# Mutating a nanobody against a DUF4189 domain-containing protein

The target, a DUF4189 domain-containing protein from an Alphaproteobacteria bacterium: MIRITGFAAAAFLVSAATASADYGAIYFSQDTGAYGYSWNYRTQEAAEDAAYNECRRHRSRPRDCVMATWFRNACGALAVGDGNGWGASWGRTIREAERKALNTCRDYNNTGCRVEVSFCSDQ

The starting nanobody, numbered sequentially along its chain: EVQLQASGGGLVQAGGSLRLSCAASGSIFRFYSVAWYRQSPGKERELVAKSSRGRIYYADSVKGRFTISNDAAKNTVDLQMNSLKPEDTAVYYCNAKRPLSPGADDDYEDVWGQGTQVTVSS

This is the structural model for those sequences.
Amino acid sequence: MIRITGFAAAAFLVSAATASADYGAIYFSQDTGAYGYSWNYRTQEAAEDAAYNECRRHRSRPRDCVMATWFRNACGALAVGDGNGWGASWGRTIREAERKALNTCRDYNNTGCRVEVSFCSDQ
Amino acid sequence: EVQLQASGGGLVQAGGSLRLSCAASGSIFRFYSVAWYRQSPGKERELVAKSSRGRIYYADSVKGRFTISNDAAKNTVDLQMNSLKPEDTAVYYCNAKRPLSPGADDDYEDVWGQGTQVTVSS
């Protein structure tokens, strides 16, 4: 008679944490230089609305707030140059987002491009 | 299911003005690009004006006469048309581009609205 000794398998209760998408956005007003940004939103639409409204609430009362960029589980950056010429982009790191935003700003023939804001939305 | 609505057309004498509005069921400012096109009978639809990420482009035939602008209070993107000519007679349409992927201007959904008739009499 062969006895097979069974090991008690520990049942791991793996909570399937649904990976929440984490959205951010940037809106910019070239006429005034005002901007708004958002992070840690569940949806793209909520992130966009928050960033737009933040831009619009600036004391300069900008009328030309436009989408600069949006991103999901990533980083975004806004670069601004002379005369409020601008570029924006996103990347997996802050450095990538900033580099691409600066390149975009310069590609539109702006001078004096520098990073105005950069951040991540990637809890 | 998002739809655009173009409005503000009508009959006007040459030299007159009209203001067209483009609205969406949600915020029009979620679109990174909003453009106005026009089409006369027997002709192809042509671009008139575009605002893309705040950059503004005009067809040569309308430069200095037409202005595209945001109206945050109405939640619209407007086309102010001044110094109208009989050749501006057309159905005017708005188009908007919604991004489908982050940072990709070539991955988008085009949305079109119903047109509004503009008629310029001599």
């Amino acid at each position: 008679m062969i006895r097979i000794t069974g090991f008690a398998a520990a049942a791991f209760l793996v909570s399937a944490a649904t990976a929440s998408a984490d959205y951010g956005a940037i809106y910019f007003s070239q006429d005034t230089g005002a901007y708004g940004y958002s992070w840690n939103y569940r949806t793209q639409e909520a992130a966009e609305d928050a960033a737009y409204n933040e831009c619009r609430r600036h004391r300069s009362r900008p009328r030309d707030c436009v989408m600069a960029t949006w991103f999901r589980n990533a980083c975004g950056a806004l670069a601004v140059g002379d005369g409020n010429g601008w570029g924006a982009s996103w990347g997996r790191t802050i450095r990538e987002a900033e580099r691409k935003a600066l390149n975009t700003c310069r590609d539109y023939n702006n001078t004096g491009c520098r990073v105005e804001v950069s951040f991540c939305s990637d809890q | 299911e998002v739809q655009l609505q173009a409005s503000g057309g009508g009959l006007v004498q040459a030299g007159g003005s009209l203001r067209l509005s483009c609205a969406a069921s949600g915020s029009i400012f979620r679109f990174y690009s909003v453009a106005w096109y026009r089409q006369s009978p027997g002709k192809e639809r042509e671009l008139v004006a575009k605002s893309s990420r705040g950059r503004i482009y005009y067809a040569d035939s309308v430069k200095g006469r037409f202005t595209i602008s945001n109206d945050a209070a109405k939640n619209t993107v407007d086309l102010q048309m001044n110094s109208l000519k009989p050749e501006d007679t057309a159905v005017y349409y708005c188009n908007a581009k919604r991004p489908l992927s982050p940072g990709a201007d070539d991955d988008y959904e085009d949305v079109w609205g119903q047109g509004t008739q503009v008629t310029v009499s001599s």

All structures and effects on binding here are computed predictions, not measurements.

## Step 1: p.Phe29Trp, p.Leu100Ile

The binder's Phe29 (CDR1) packs against target Tyr52, its backbone hydrogen-bonding to target Tyr27; Leu100 (CDR3) grazes target Trp70. Do these mutations improve or spoil predicted binding?

Result: They improve it and are carried forward in the best design so far, called the reference. Trp29 keeps the old contacts, packs against target Tyr27 and hydrogen-bonds to target Asp49, while Ile100 still only grazes. The larger ring and its NH may explain the gain, though neither mutation is tested alone.

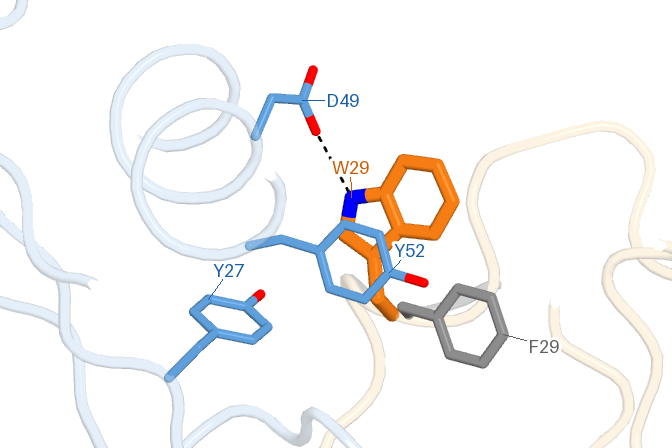
p.Phe29Trp with target Tyr27, Asp49 and Tyr52 (old side chain gray, new orange, target blue). Here and below, any dashes link polar atoms that lie close in one sampled model; a bond that most other predictions lack is treated as absent in the text.

## Step 2: p.Trp29Arg, p.Arg30Glu, p.Arg55Asn

Beside Trp29, the binder's Arg30 packs against target Glu45 and salt-bridges target Asp49. Arg55 (CDR2) rests on target Trp86 and Tyr108. Is this variant predicted to be affinity-enhancing, affinity-reducing or neutral?

Result: Strongly affinity-reducing, with no reliable pose. Placing glutamate beside the target's acids is one plausible cause.

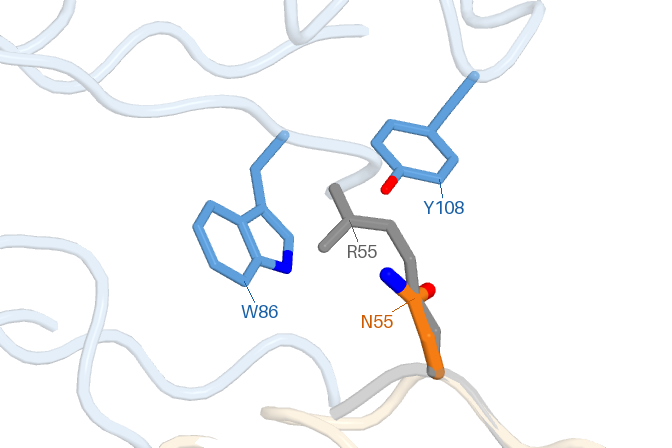
p.Arg55Asn overlaid on the reference pose, with target Trp86 and Tyr108.

## Step 3: p.Ile100Phe

The binder's Ile100 only brushes target Trp70. Is predicted binding worse than the reference's after this mutation?

Result: Yes, it is worse. Phe100 merely skims target Gln44 and Trp70, and these contacts do not explain the loss.

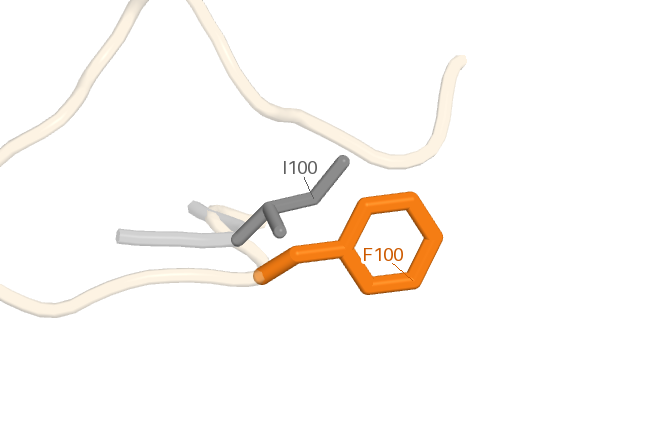
p.Ile100Phe, with no target residue near enough to draw.

## Step 4: p.Pro102Asp

The binder's Pro102 (CDR3) packs against target Trp70, Phe71 and Trp90, with a backbone hydrogen bond to the last. Is the aspartate version predicted to bind better?

Result: No, they are on par, and the reference stays. Asp102 just grazes target Tyr23, but new packing of binder Tyr32 against target Trp70 may compensate.

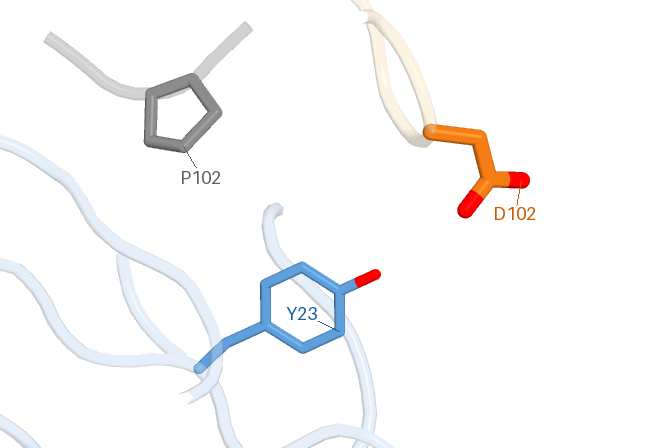
p.Pro102Asp with target Tyr23, the old binder overlaid on the new pose.

## Step 5: p.Arg30Ile, p.Gly54Ile

The binder's Arg30 pairs with target Asp49, and Gly54 (CDR2) brushes target Val66. Do two isoleucines make the modelled binder less effective?

Result: Yes, far less, and no dependable pose emerges. Lost charge pairing or crowding in CDR2 could be responsible.

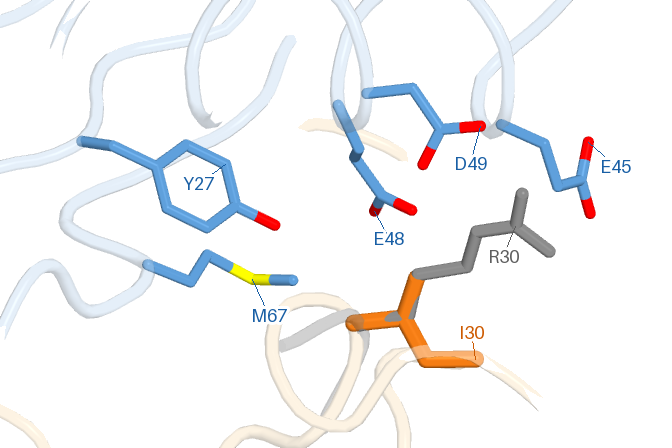
p.Arg30Ile overlaid on the reference pose, with target Glu45 and Asp49 among its neighbours.

## Step 6: p.Ile100Phe, p.Ser101Gly, p.Pro102Asp

The binder's Ile100 and Ser101 graze target Trp70, while Pro102 lies against the target's aromatic patch. What happens to predicted binding?

Result: It improves, and this becomes the reference. Asp102 salt-bridges target Arg72, bonds to its backbone and packs against target Trp90. Binder Ala104 gains a backbone bond with target Trp70. Neither Phe100 nor Asp102 helps alone, so flexible Gly101 may let the loop settle differently.

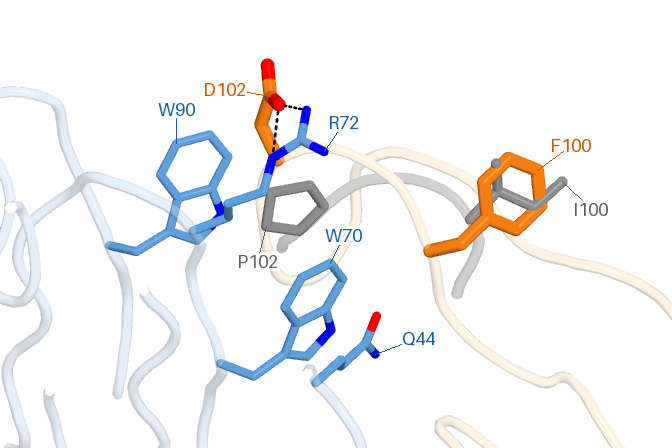
p.Pro102Asp and p.Ile100Phe with target Gln44, Trp70, Arg72 and Trp90, the old binder overlaid on the new pose.

## Step 7: p.Tyr32His, p.Gly101Leu, p.Gly103Ser

The binder's Tyr32 (CDR1) brushes target Met67, and both CDR3 glycines lightly touch target Trp70. Do these mutations improve or spoil predicted binding?

Result: They spoil it badly. His32 packs against target Met67 and Leu101 against target Glu45, but binder Pro99 and Arg55 lose hydrogen bonds. The loop may need its glycines.

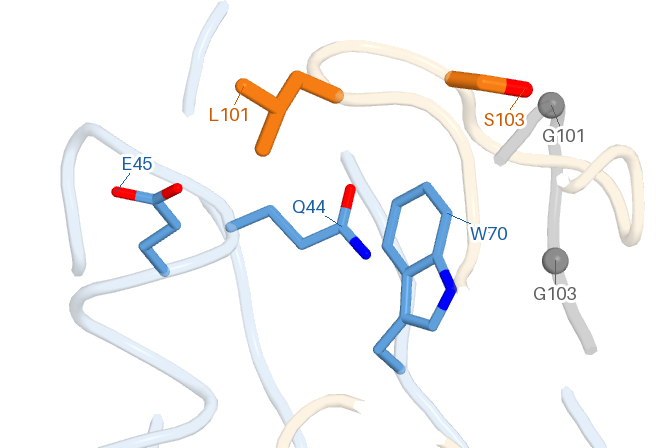
p.Gly103Ser and p.Gly101Leu with target Gln44, Glu45 and Trp70, the old binder overlaid on the new pose.

## Step 8: p.Arg53His, p.Gly54Ala

In the binder's CDR2, Arg53 hydrogen-bonds to the backbone of target Ala68, and Gly54 skims target Val66. Is the predicted effect affinity-enhancing, affinity-reducing or neutral?

Result: Strongly affinity-reducing. His53 only grazes target Trp86, and Ala54 makes no lasting contact. Histidine may be too short to reach the target backbone, though alanine could also contribute.

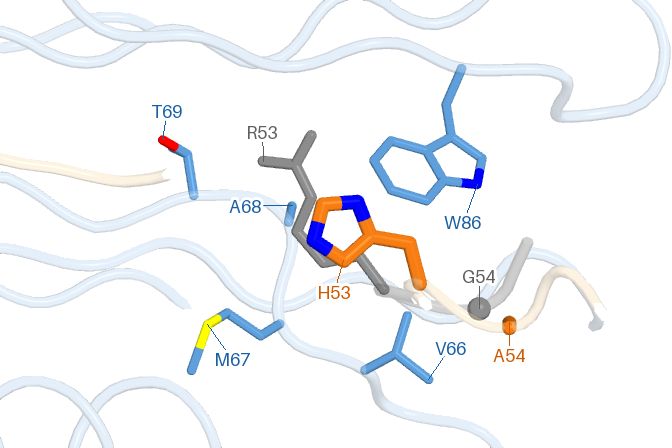
p.Arg53His and p.Gly54Ala with target Val66, Ala68 and Trp86 among their neighbours.

## Step 9: p.Asp102Ala

The binder's Asp102 salt-bridges target Arg72 and packs against target Trp90. Is the alanine version predicted to bind worse?

Result: No, about the same, and the reference stays. Ala102 hardly touches target Arg72, suggesting that the salt bridge contributes little overall.

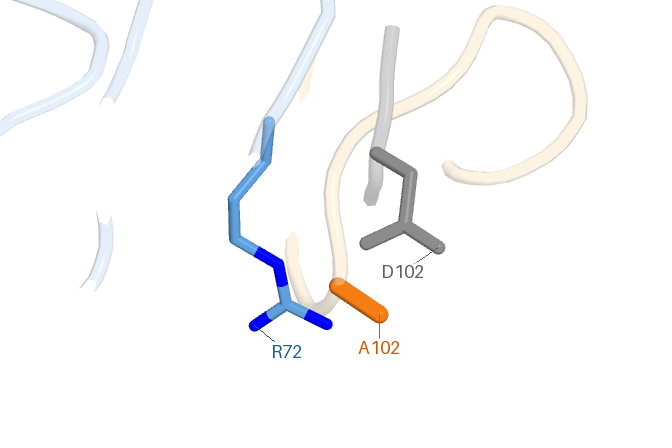
p.Asp102Ala with target Arg72, the old binder overlaid on the new pose.

## Step 10: p.Arg98Ile, p.Gly101Ile, p.Ala104Leu

In the binder's CDR3, Arg98 salt-bridges target Glu45, Gly101 brushes target Trp70 and Arg72, and Ala104 packs against target Thr69. Is this version a better predicted binder?

Result: No, it is far poorer, with no trustworthy pose. Removing a charge pair while adding bulk probably disrupts the loop's fit.

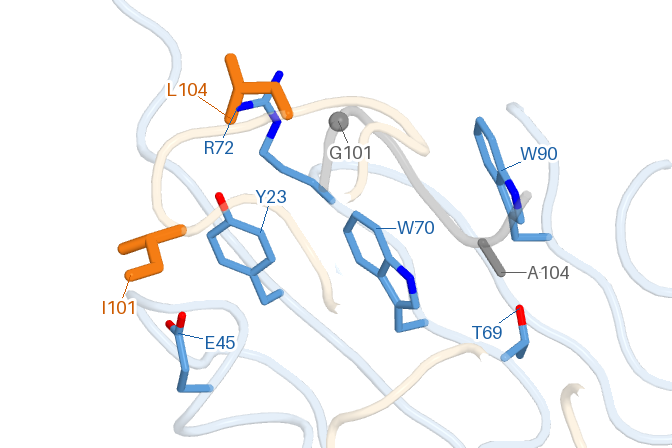
p.Ala104Leu and p.Gly101Ile overlaid on the reference pose, near target Thr69, Trp70 and Arg72.

## Step 11: p.Asp102Asn

The binder's Asp102 holds target Arg72 through both charge and backbone. Does a neutral amide make the modelled binder less effective?

Result: No, more effective, and this becomes the reference. Asn102 packs against target Phe71 and Trp90 and hydrogen-bonds to the target's Arg72 backbone. Binder Gly103 replaces Ala104 in bonding to target Trp70, which binder Tyr32 and Arg53 now pack against. An amide plausibly suits the aromatic patch better than a charge, while offering hydrogen bonds that alanine's side chain cannot.

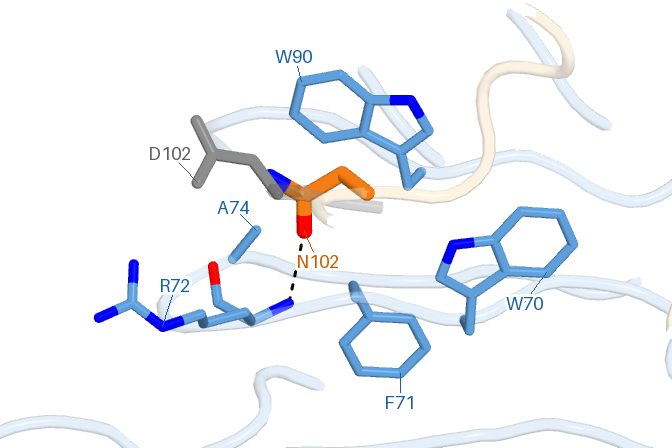
p.Asp102Asn with target Trp70, Phe71, Arg72, Ala74 and Trp90.

## Step 12: p.Phe31Trp, p.Asn102Gln, p.Gly103Arg

The binder's Phe31 (CDR1) grazes target Met67, while Asn102 and Gly103 bond to the target backbone at Arg72 and Trp70. What happens to predicted binding?

Result: It gets much weaker. Gln102 hydrogen-bonds to target Arg72, but Arg103 loses the backbone bond and Trp31 finds no stable partner. Longer side chains may prevent the loop's close approach.

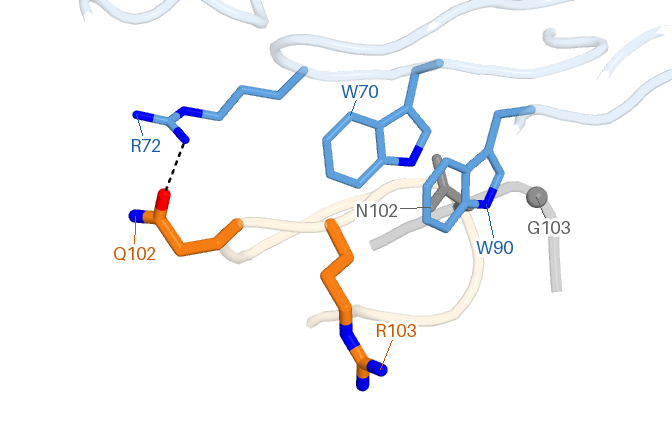
p.Asn102Gln and p.Gly103Arg with target Trp70, Arg72 and Trp90, the old binder overlaid on the new pose.

## Step 13: p.Tyr32Lys

The binder's Tyr32 packs against target Met67 and Trp70. Does lysine improve or spoil predicted binding?

Result: It spoils it severely. Lys32 only brushes target Met67, and binder Arg53, Asn102 and Gly103 also lose contacts. The tyrosine ring appears to support the surrounding interface.

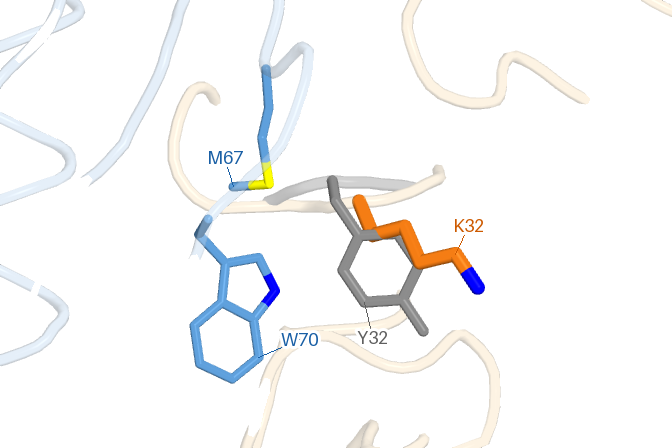
p.Tyr32Lys with target Met67 and Trp70.

## Step 14: p.Arg30Thr, p.Tyr32Gln

The binder's Arg30 meets target Glu45 and Asp49, and Tyr32 covers target Met67 and Trp70. Is this pair predicted to be affinity-enhancing, affinity-reducing or neutral?

Result: Strongly affinity-reducing. Neither new residue holds a contact, the pose shifts and binder Trp29 loses its partners. CDR1 seems to lose its anchorage.

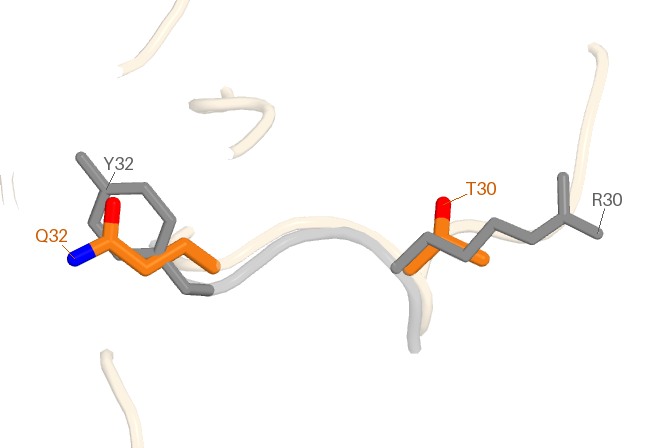
p.Arg30Thr and p.Tyr32Gln, the old binder overlaid on the new pose, with no target residue near enough to draw.

## Step 15: p.Arg30Tyr

The binder's Arg30 lies along target Glu45 and salt-bridges target Asp49. Is predicted binding worse with tyrosine?

Result: Yes, far worse, with no credible pose. This lone mutation suggests that the acidic helix favors a long, positive side chain, consistent with every other replacement here.

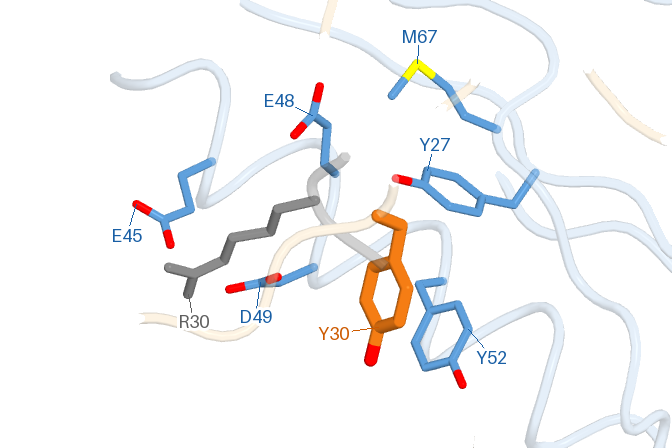
p.Arg30Tyr with target Glu45, Glu48 and Asp49 among its neighbours.

## Step 16: p.Phe31Glu, p.Arg98Ile, p.Gly103Leu

The binder's Phe31 skims target Met67, Arg98 pairs with target Glu45, and Gly103 bonds to the backbone of target Trp70. Is this version a better predicted binder?

Result: No, it is much poorer. Leu103 packs against target Met67 and Trp70, but Glu31 and Ile98 hold no contacts and the pose shifts. New packing apparently cannot offset the lost anchors.

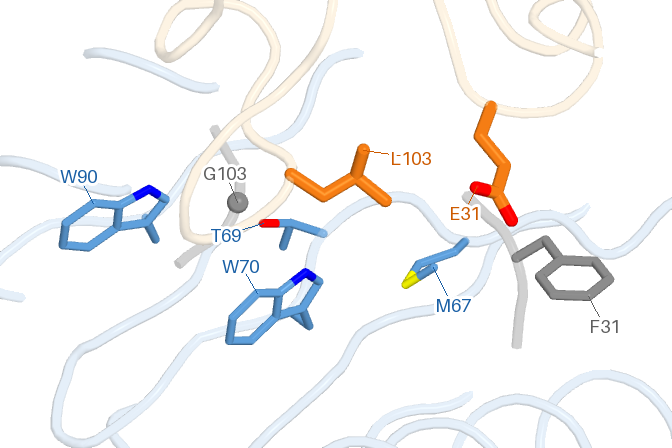
p.Gly103Leu and p.Phe31Glu with target Met67, Thr69, Trp70 and Trp90.

## Step 17: p.Tyr32Glu, p.Arg98Lys, p.Asn102Gly

The binder's Tyr32 and Asn102 pack against target aromatics, and Arg98 salt-bridges target Glu45. Do these mutations make the modelled binder less effective?

Result: Yes, far less. In a different pose, Glu32 meets target Thr104 and Tyr108, Lys98 meets target Lys100, and Gly102 bonds to the target backbone. Losing the Tyr32 ring could suffice, judging by step 13.

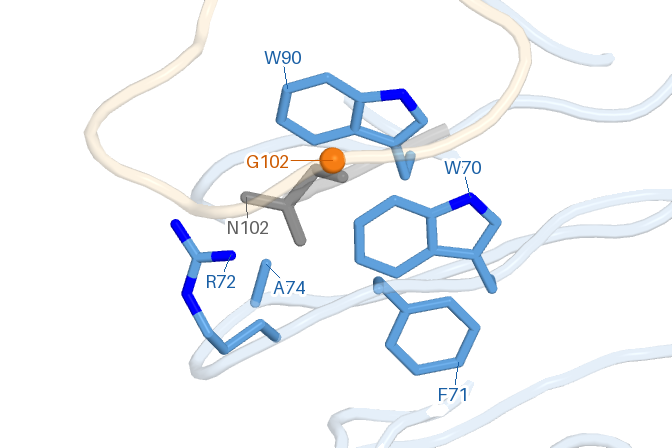
p.Asn102Gly with target Trp70, Phe71, Arg72, Ala74 and Trp90.

## What this target wants from a binder

The best design comes from step 11 and carries p.Phe29Trp, p.Leu100Phe, p.Ser101Gly and p.Pro102Asn. It is predicted to bind far better than the starting nanobody, with a confidently modelled interface.

Its sequence: EVQLQASGGGLVQAGGSLRLSCAASGSIWRFYSVAWYRQSPGKERELVAKSSRGRIYYADSVKGRFTISNDAAKNTVDLQMNSLKPEDTAVYYCNAKRPFGNGADDDYEDVWGQGTQVTVSS

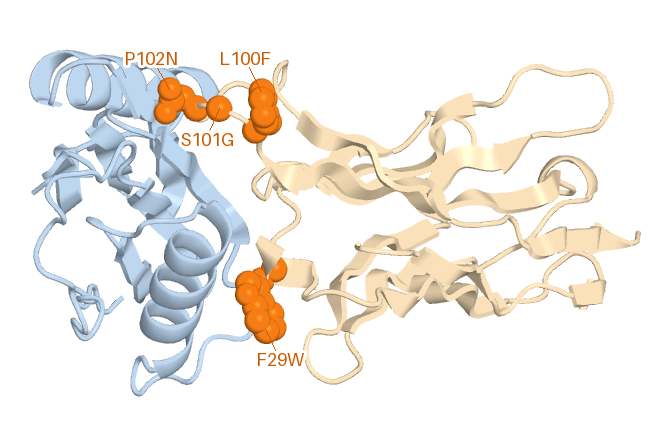
The final complex, target pale blue and binder pale orange, with mutated side chains as orange spheres.

Against the target's acidic helix, the predictions favor binder Arg30 facing Asp49, and probably Arg98 facing Glu45. Nearby, they favor Trp29, which both packs against target Tyr52 and hydrogen-bonds to target Asp49.

On the target's strands, they favor the ring of binder Tyr32 over Met67 and Trp70, alongside binder Pro99, and a short, neutral amide at binder position 102 against target Phe71 and Trp90. Binder Arg53 and Arg55 reach the target backbone and pack against its aromatics. Glycines at binder positions 101 and 103 seem to let CDR3 lie close.

The predictions disfavor removing the positive charge at binder position 30 or the ring at 32. They also argue against shortening the other interface arginines or enlarging the glycines at 54, 101 and 103, although those mutations are only tested in combination.